# Editing a minibinder against an acyl carrier protein

The target is an acyl carrier protein from Hyphomicrobiales, one of a family of small proteins that ferry acyl chains between enzymes. Its site is a largely helical surface where exposed hydrophobic side chains lie among acidic ones. All structures and outcomes here come from computer modelling, and none has been measured.

Target sequence: MISEAEVYSAMREIFSDVFMRDDIEISPSLSAKDVKEWDSFKNVEVILATETYFTVKLTSAEIDNLRTLSDLVRIAAQRGRLPAHPA

Starting binder, 93 residues: SEAAKLLGEAERAFALLDELERISPGGKRAAAREIKRELEEAEEEFLRKGPSPATIKAFRRALEHLLFEIFRINPGEYYRRMARKRRRRARGQ

Predicted complex (target, then binder):
């Protein structure tokens, strides 16, 4: 189990890499409605990057029930692991 | 519209599947064909029912689930495509 603060910190890097921009505000309420470029491809890319970073695999039910960033962060904090060698 | 955006996204996914089918060996080729059939069925159902909040949501979910399968077939190809996108954005082209 890892802290949500650690997960939010990593999410800043994940979103920067996936969207190639640094101006997306990372907050618990962040959702696709807030970012014009957040289409189905970007959504899958964010989830895959999260799975890779935290060594976690989301179930289809978990993916279907994601509403805001806080939902993804909660799963990563509860079931994920920090990388052995943080980048 | 949101429906037109989703159909465009599906078109991009079909293009990826066509490429994967062409370049992939054996079992990965068969997987790409199966995903393509599933996407065709999802798109047909969407077009048959017409756009509504419920049908858009259902099609988006189907597309996302299939995109996960597509990206997991060839993760190296996914990363090569990401690298090309980054180079284009860095050059402004």
């Amino acid at each position: 189990m890892i802290s949500e603060a650690e997960v939010y910190s990593a999410m800043r890097e994940i979103f920067s890499d996936v969207f190639m921009r640094d101006d997306i505000e990372i907050s618990p309420s962040l959702s696709a409605k807030d970012v014009k470029e957040w289409d189905s491809f970007k959504n899958v890319e964010v989830i895959l990057a999260t799975e890779t970073y935290f060594t976690v695999k989301l179930t289809s039910a978990e993916i279907d029930n994601l509403r805001t960033l806080s939902d993804l962060v909660r799963i990563a904090a509860q079931r994920g692991r920090l990388p052995a060698h943080p980048a | 519209s949101e429906a037109a955006k989703l159909l465009g996204e599906a078109e991009r996914a079909f293009a990826l599947l066509d490429e994967l089918e062409r370049i992939s060996p054996g079992g990965k080729r068969a997987a790409a064909r199966e995903i393509k059939r599933e996407l065709e069925e999802a798109e047909e159902e969407f077009l048959r029912k017409g756009p509504s909040p419920a049908t858009i949501k259902a099609f988006r979910r189907a597309l996302e689930h299939l995109l996960f399968e597509i990206f997991r077939i060839n993760p190296g190809e996914y990363y090569r495509r990401m690298a090309r996108k980054r180079r284009r954005r860095a050059r402004g082209q």

The site centres on the target helix bearing Ser40, Phe41, Val44 and Leu48. The binder's helix 3 lies against it, flanked by helices 1 and 4. Each mutant is made from, and compared with, the working design: the best so far, initially the starting binder.

## R12Q+E64W+F68L+F71Y

Binder Arg12 forms a salt bridge with target Asp39, and binder Glu64 hydrogen-bonds to target Asn43. The binder's Phe68 and Phe71 cover target Val44 and Leu48. The mutant is predicted to bind worse. Gln12 loses the bridge, Trp64 bonds to target Ser40 instead, and Leu68 and Tyr71 give up target Ile63 and Phe41, respectively. No single loss can be blamed.

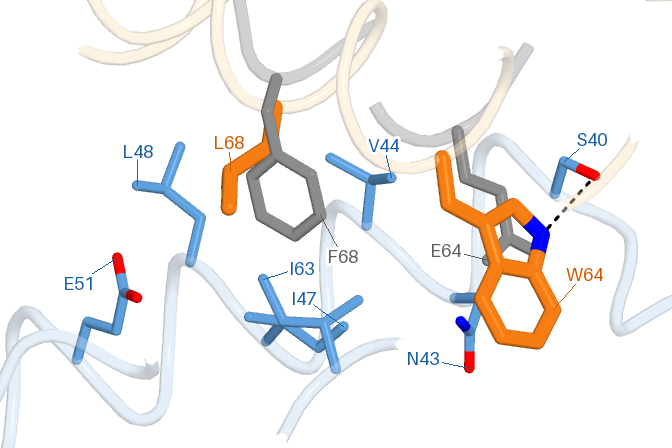
F68L and E64W near target Ser40, Asn43, Val44 and Leu48, with old side chains gray, new ones orange and target residues blue. Throughout, dashed lines are the polar contacts of just the one model drawn; the description keeps to bonds found in a majority of the models.

## A13I+L16I+R60S+E64R

Binder Ala13 and Leu16 graze target Phe41, while binder Arg60 and Glu64 hydrogen-bond to target Ser40 and Asn43, respectively. Predicted affinity is much lower. Both isoleucines pack against Phe41, but Ser60 makes no lasting contact and Arg64 turns toward target Ile63 and Asp64. Its new salt bridge may be poor compensation for leaving Ser40 and Asn43.

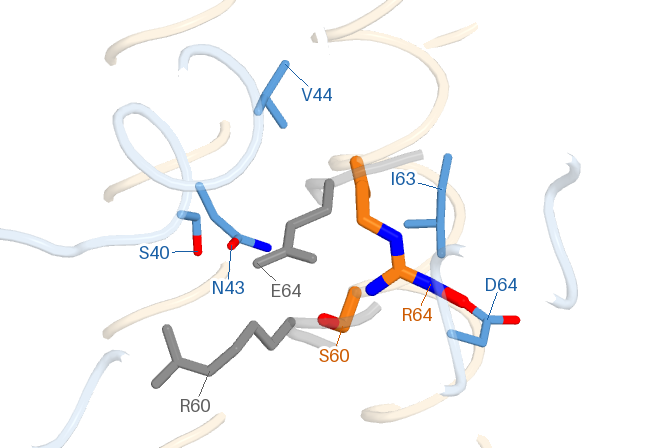
E64R and R60S beside target Ser40, Asn43, Ile63 and Asp64.

## E9W+L16F+K57R+R61E

Binder Glu9 hydrogen-bonds to target Ser40, and binder Leu16 brushes target Phe41. In helix 3, Lys57 and Arg61 lie near the target's like-charged Arg67. These edits are predicted to weaken binding sharply, and no reliable complex emerges. Tryptophan may be too bulky to replace a small hydrogen-bond acceptor beside Ser40.

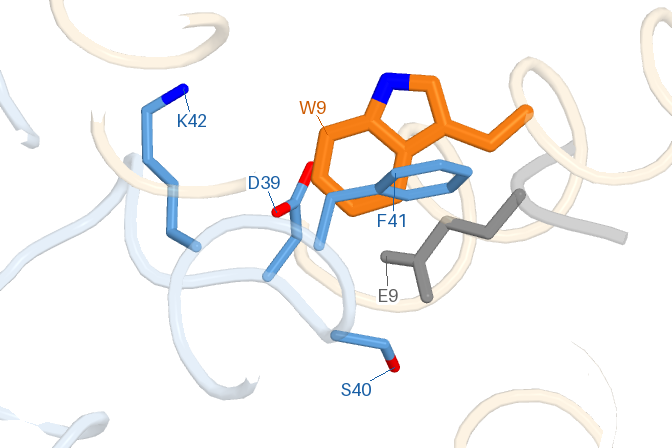
E9W overlaid on the earlier pose, near target Asp39, Ser40 and Phe41.

## R12G+L67A+Y79I+R89K

Binder Arg12 pairs with target Asp39, and binder Leu67 nestles against target Ser40, Phe41 and Val44. On helix 4, Tyr79 skims target Thr52 and Arg89 rests on target Met20. The mutant is predicted to bind far worse, with its placement uncertain. Alanine at 67 probably leaves a central hydrophobic patch underfilled.

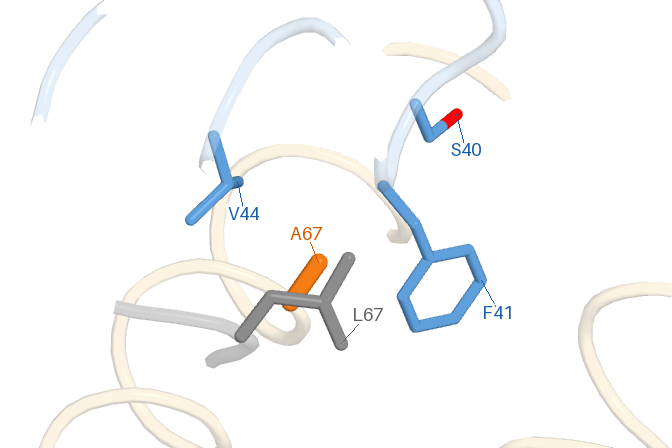
L67A facing target Ser40, Phe41 and Val44.

## L16A+L63G+E64R+H65F

The binder's Leu16 lightly touches target Phe41, its Leu63 and Glu64 lie against target Ser40, and its His65 hydrogen-bonds to target Asp64. Predicted affinity falls steeply, and the model finds no convincing pose. Phenylalanine cannot make the histidine's bond, and glycine may loosen helix 3.

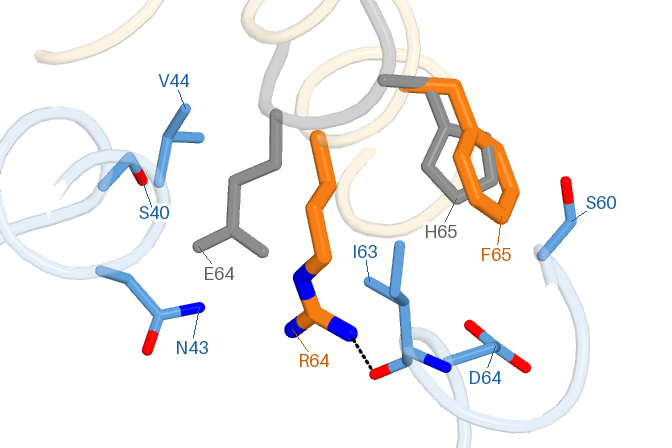
E64R and H65F near target Asn43, Ser60, Ile63 and Asp64.

## A13I+E64R+F68I+R72K

Binder Ala13 just reaches target Phe41, Glu64 bonds to target Asn43, Phe68 spans the hydrophobic patch around target Val44, and Arg72 pairs with target Glu51. The set is predicted to diminish binding greatly. Ile13 packs on Phe41, Ile68 covers less surface and Lys72 lacks the salt bridge. Arg64 again swings to target Asp64, suggesting that arginine cannot hold the spot beside Asn43.

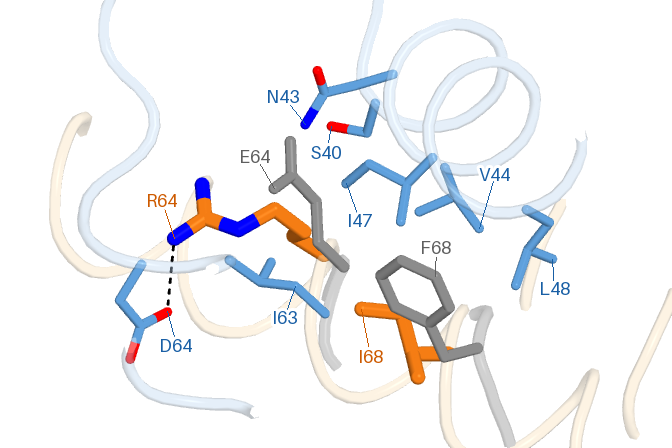
E64R and F68I among target Asn43, Val44, Ile63 and Asp64.

## E9G+L63F+Y78W+R89H

Binder Glu9 and Leu63 both meet target Ser40. Along helix 4, Tyr78 leans on target Glu45 and Arg89 on target Met20. This mutant is predicted to bind much worse and has no dependable pose. Glycine removes the side chain that bonds to Ser40, a plausible cost, although the two larger rings could also contribute.

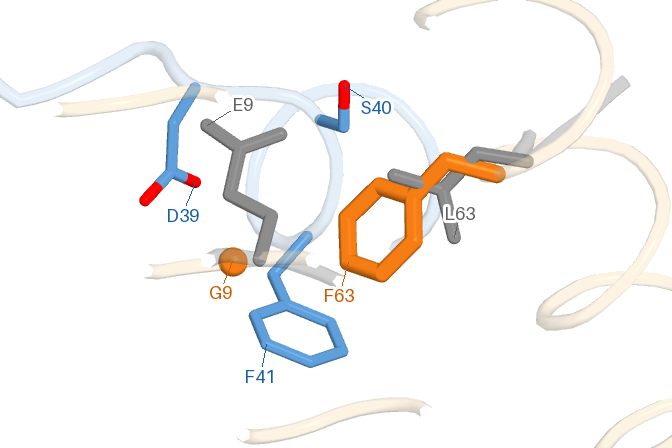
E9G and L63F around target Asp39, Ser40 and Phe41.

## L63H+L67W+F71L+R86Y

The binder's Leu63, Leu67 and Phe71 follow the target helix from Ser40 to Leu48, while binder Arg86 bonds to the backbone of target Asp17. Predicted affinity is far lower, and the docking is unresolved. Tryptophan at 67 may overfill the space by target Phe41 and Val44.

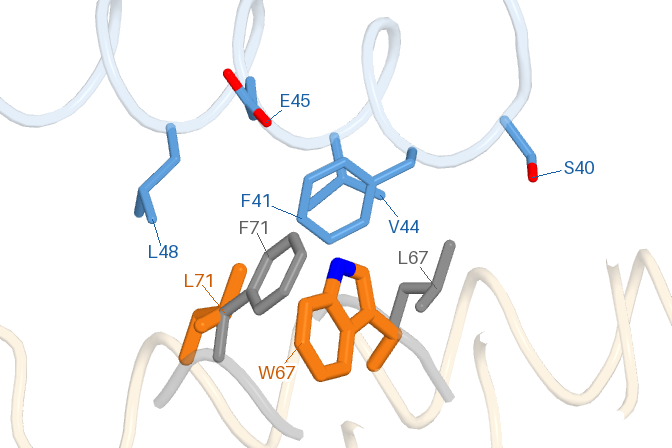
F71L and L67W along target Ser40, Phe41, Val44 and Leu48.

## E9R+A13P+L67A+F68L

Binder Glu9 bonds to target Ser40, Ala13 borders target Phe41, and Leu67 and Phe68 share target Val44. The edits are predicted to weaken binding severely, leaving no trustworthy structure. Proline probably disrupts helix 1, while Arg9 cannot accept a hydrogen bond as glutamate does and Ala67 offers little to pack against.

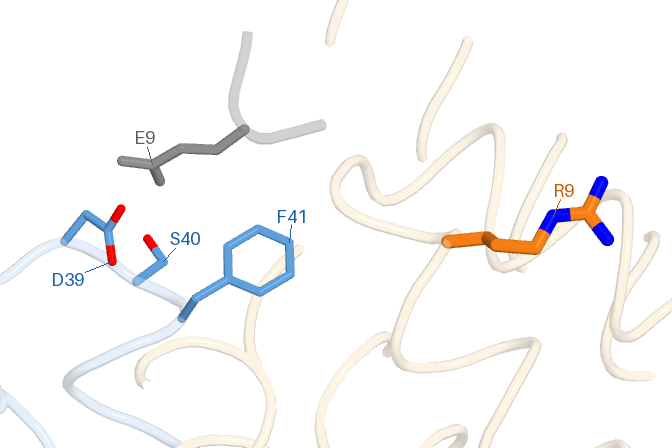
E9R superimposed on the earlier pose, beside target Asp39, Ser40 and Phe41.

## R61N+E64H+L67I+F68A

All four positions lie on the binder's helix 3. Arg61 touches target Asp64 near target Arg67, Glu64 bonds to target Asn43, Leu67 meets target Phe41 and Val44, and Phe68 covers target Val44, Ile47, Leu48 and Ile63. The combination is predicted to strengthen binding and becomes the working design.

His64 hydrogen-bonds to both Ser40 and Asn43, Asn61 removes a like-charge pairing, and Ile67 keeps leucine's contacts. Ala68 hardly touches the target, yet binder His65 now packs against target Ser60 and Ile63. Removing the large ring may let the helix settle differently, though no edit is tested alone.

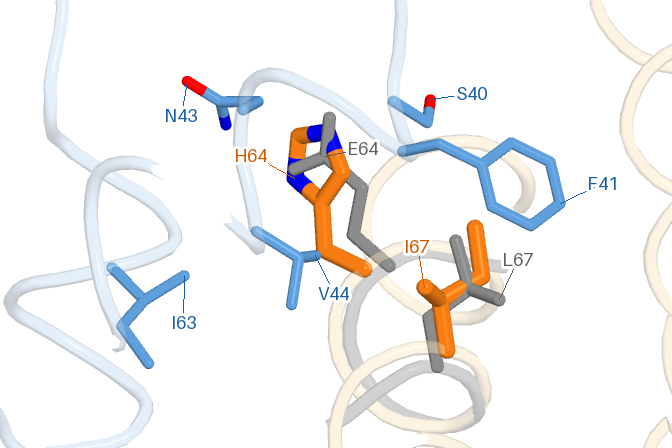
E64H and L67I against target Ser40, Phe41, Asn43 and Val44.

## A13E+L16I+K85A+R89F

Binder Ala13 and Leu16 adjoin target Phe41. On helix 4, Lys85 lies on target Met20 and Arg89 now pairs with target Asp17. The mutant is predicted to bind far worse, with no credible pose. Adding an acid and removing two positive charges may suit this acidic target poorly.

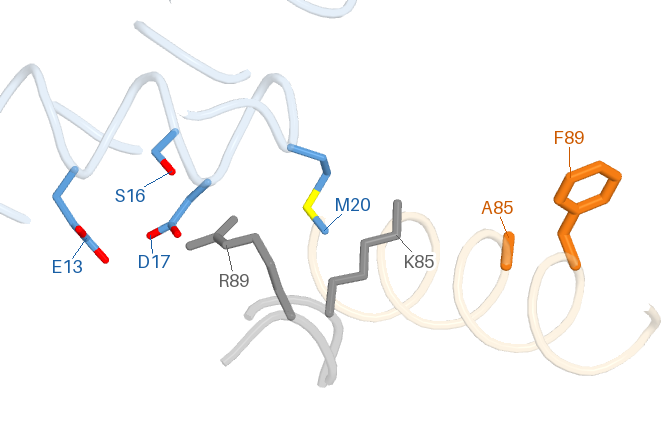
R89F and K85A laid onto the earlier pose, near target Ser16, Asp17 and Met20.

## A13V+Y78N+K85F+Q93R

Binder Ala13 grazes target Phe41, Tyr78 packs against target Glu45, and Lys85 against target Met20; the terminal Gln93 has no steady partner. Predicted affinity is lower. Val13 reaches Phe41 and Phe85 finds target Glu13, but Asn78 makes only glancing contacts. Binder Glu9 and Phe71 also leave Phe41, so the added packing may simply displace other packing.

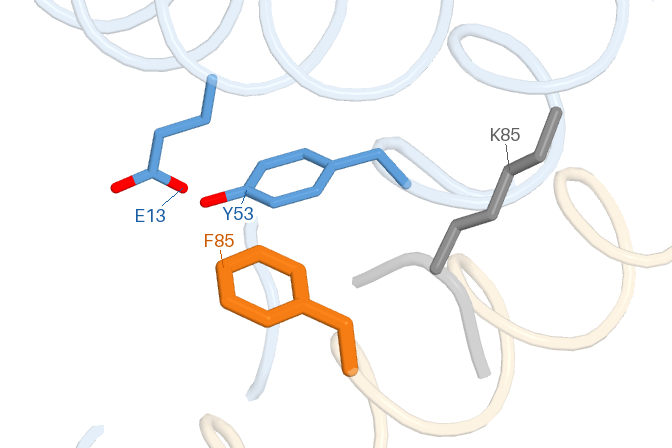
K85F near target Glu13 and Tyr53, with the old binder laid onto the new pose.

## E9Q+R12Y+F71L+R86Y

Binder Glu9 bonds to the side chain and backbone of target Ser40, Arg12 and Arg86 pair with target Asp39 and Asp17, and Phe71 stretches from target Phe41 to Leu48. These edits are predicted to diminish binding markedly. Gln9 keeps both bonds, but the salt bridges go and Leu71 touches only Leu48. The binder shifts, and its His64 loses target Asn43; which change matters most is unclear.

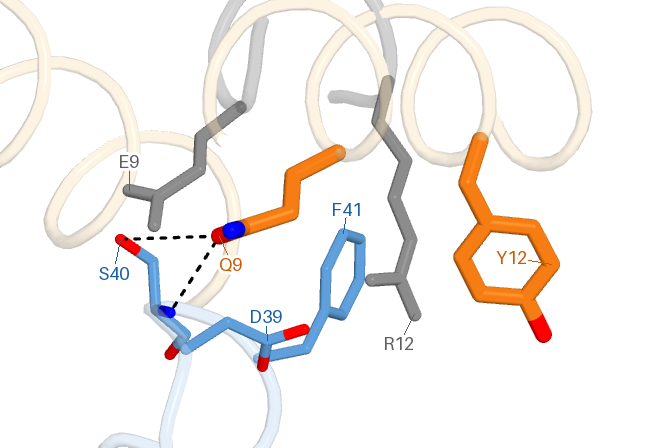
E9Q and R12Y beside target Asp39, Ser40 and Phe41.

## G8D+H64E+Y78E+K85R

Binder Gly8 has no stable contact, His64 bonds to target Ser40 and Asn43, Tyr78 rests on target Glu45, and Lys85 on target Met20. The mutant is predicted to bind worse. In a shifted pose, Glu64 retains only the Asn43 bond, and Asp8 and Arg85 find no partners. Glu78 puts a negative charge beside Glu45, which probably repels it.

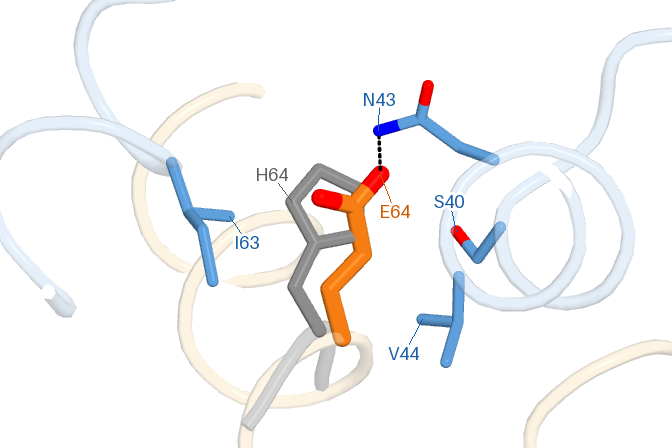
H64E next to target Ser40, Asn43 and Val44.

## N61R+H64E+I67L+R86Y

Binder Asn61 touches target Asp64, His64 bonds to target Ser40 and Asn43, Ile67 sits on target Val44, and Arg86 pairs with target Asp17. Predicted affinity drops. Arg61 gains a salt bridge, Leu67 keeps the same partners, and Tyr86 makes broad contact around target Ile14 and Tyr53. However, the pose moves and helix 1 loses packing on target Phe41. Both mutants restoring Glu64 have lower predicted affinity, hinting that histidine fits better.

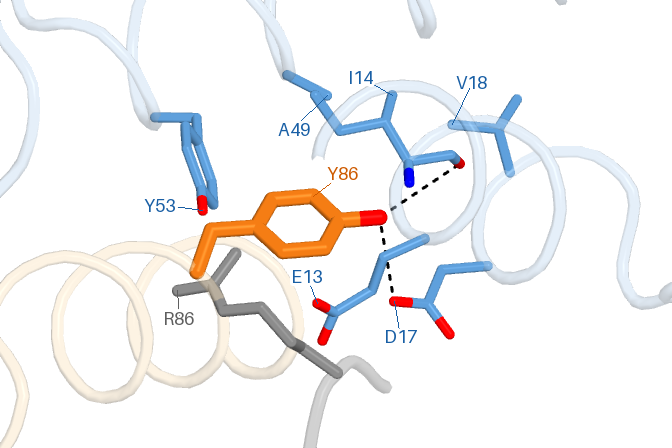
R86Y among target Ile14, Asp17, Ala49 and Tyr53, with the old binder laid onto the new pose.

## H65N+F71L+Y78K+Y79T

Binder His65 bonds to target Asp64, Phe71 covers target Phe41 through Leu48, Tyr78 meets target Glu45, and Tyr79 bonds to target Thr52. The set is predicted to weaken binding greatly, and no well-defined complex forms. Losing four rings at once may strip away too much packing surface.

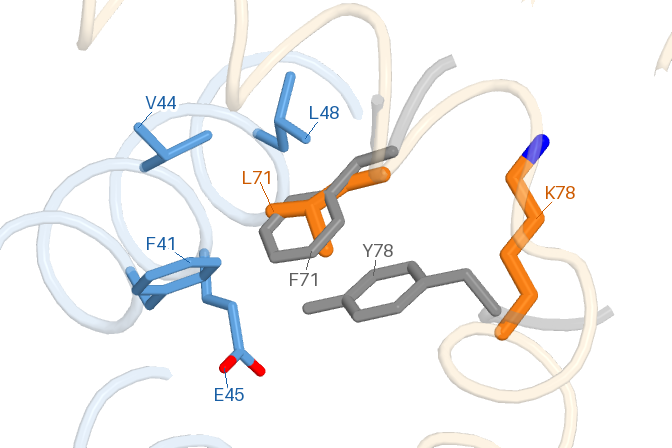
F71L and Y78K by target Phe41, Val44, Glu45 and Leu48.

## R12Y+A13Y+I67W+R72Y

Binder Arg12 pairs with target Asp39, Ala13 and Ile67 border target Phe41, and Arg72 lies near target Lys57. The mutant is predicted to bind much worse, and its position cannot be established. Three new bulky rings near Phe41 probably crowd it, in keeping with the earlier tryptophan at 67.

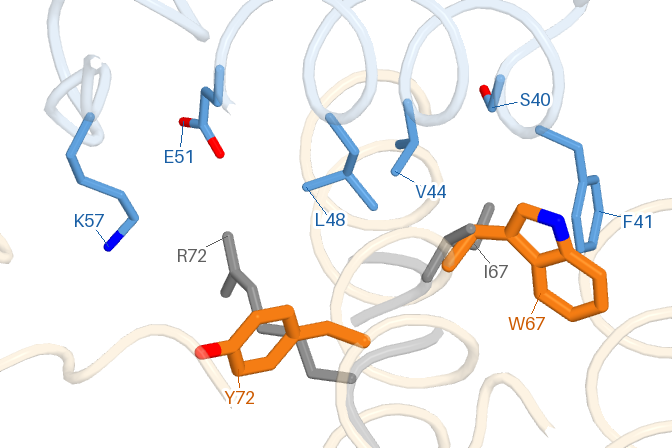
R72Y and I67W placed on the earlier pose, near target Phe41, Val44, Glu51 and Lys57.

## R12E+F71I+I73L+R80F

Binder Arg12 pairs with target Asp39, and Phe71 packs against target Phe41, Val44, Glu45 and Leu48. The binder's Ile73 and Arg80 have no steady target contact. The edits are predicted to boost binding, and all four enter the working design.

Glu12 touches Phe41 without the salt bridge, Ile71 keeps only Leu48, and Leu73 and Phe80 stay off the interface. The pose shifts, bringing binder Tyr78 and Met82 onto Phe41 and binder Tyr79 onto Glu45. A smaller residue at 71 may make room for helix 4, but size cannot be the whole explanation, since every mutant with Leu71 is predicted to bind far worse.

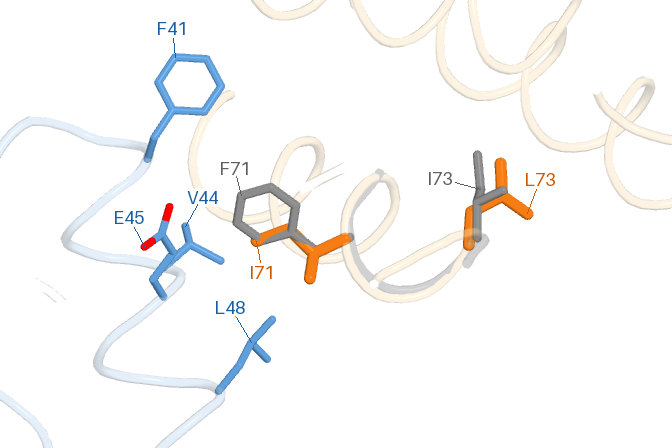
F71I and I73L with target Phe41, Val44, Glu45 and Leu48.

## A30E+I67L+E69R+Y79E

Binder Ala30 and Glu69 lack steady target contacts, Ile67 packs against target Ser40, Phe41 and Val44, and Tyr79 lies on target Glu45. Predicted affinity is essentially unchanged, so the working design stays. Leu67 keeps the same partners, Glu30, Arg69 and Glu79 engage nothing, and binder His64 switches its bond from target Asn43 to Ser40. Leucine and isoleucine appear interchangeable at 67, and the Tyr79 contact seems dispensable.

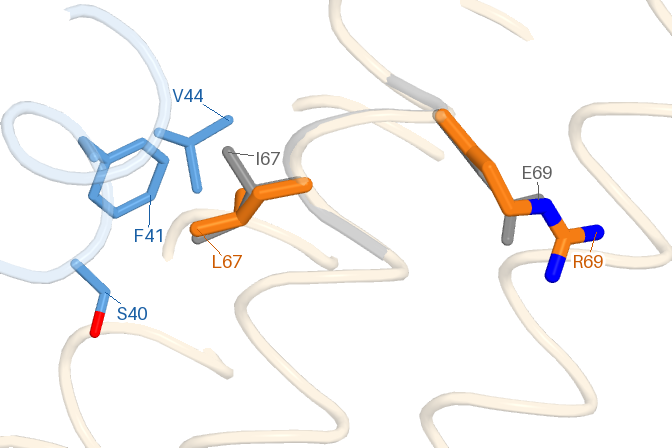
I67L and E69R with target Ser40, Phe41 and Val44.

## The resulting design

The best design combines R61N+E64H+L67I+F68A with R12E+F71I+I73L+R80F. It is predicted to bind better than the starting binder, and its interface is modelled with confidence.

Final sequence: SEAAKLLGEAEEAFALLDELERISPGGKRAAAREIKRELEEAEEEFLRKGPSPATIKAFRNALHHLIAEIIRLNPGEYYFRMARKRRRRARGQ

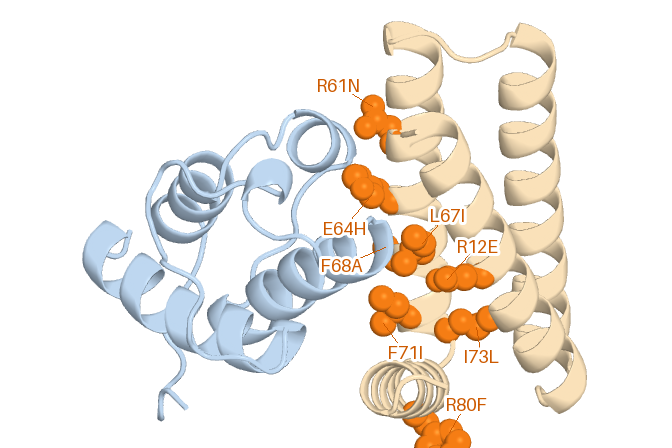
The whole final complex, with the target pale blue, the binder pale orange and side chains that differ from the start as orange spheres.

## What the target wants from a binder

The predictions favor a close fit around target Ser40, Phe41 and Val44, though grouped edits leave each individual preference an inference. Binder position 67 suits isoleucine or leucine. Glu9 supplies hydrogen bonds to target Ser40, His64 bonds to target Asn43 or Ser40, and His65 bonds to target Asp64 while packing on target Ser60 and Ile63.

Large rings are not required at binder positions 68 and 71. The favored arrangement has alanine at 68 and isoleucine at 71, the latter on target Leu48, with binder Tyr78 and Met82 covering target Phe41. Salt bridges seem secondary: binder Arg72 pairs with target Glu51, but the bridge to target Asp39 is expendable.

The predictions argue against arginine at binder position 64, alanine or tryptophan at 67, and replacing Glu9, Ala13 or Tyr78. Every mutant with one of those edits has lower predicted affinity, even when it gains new contacts.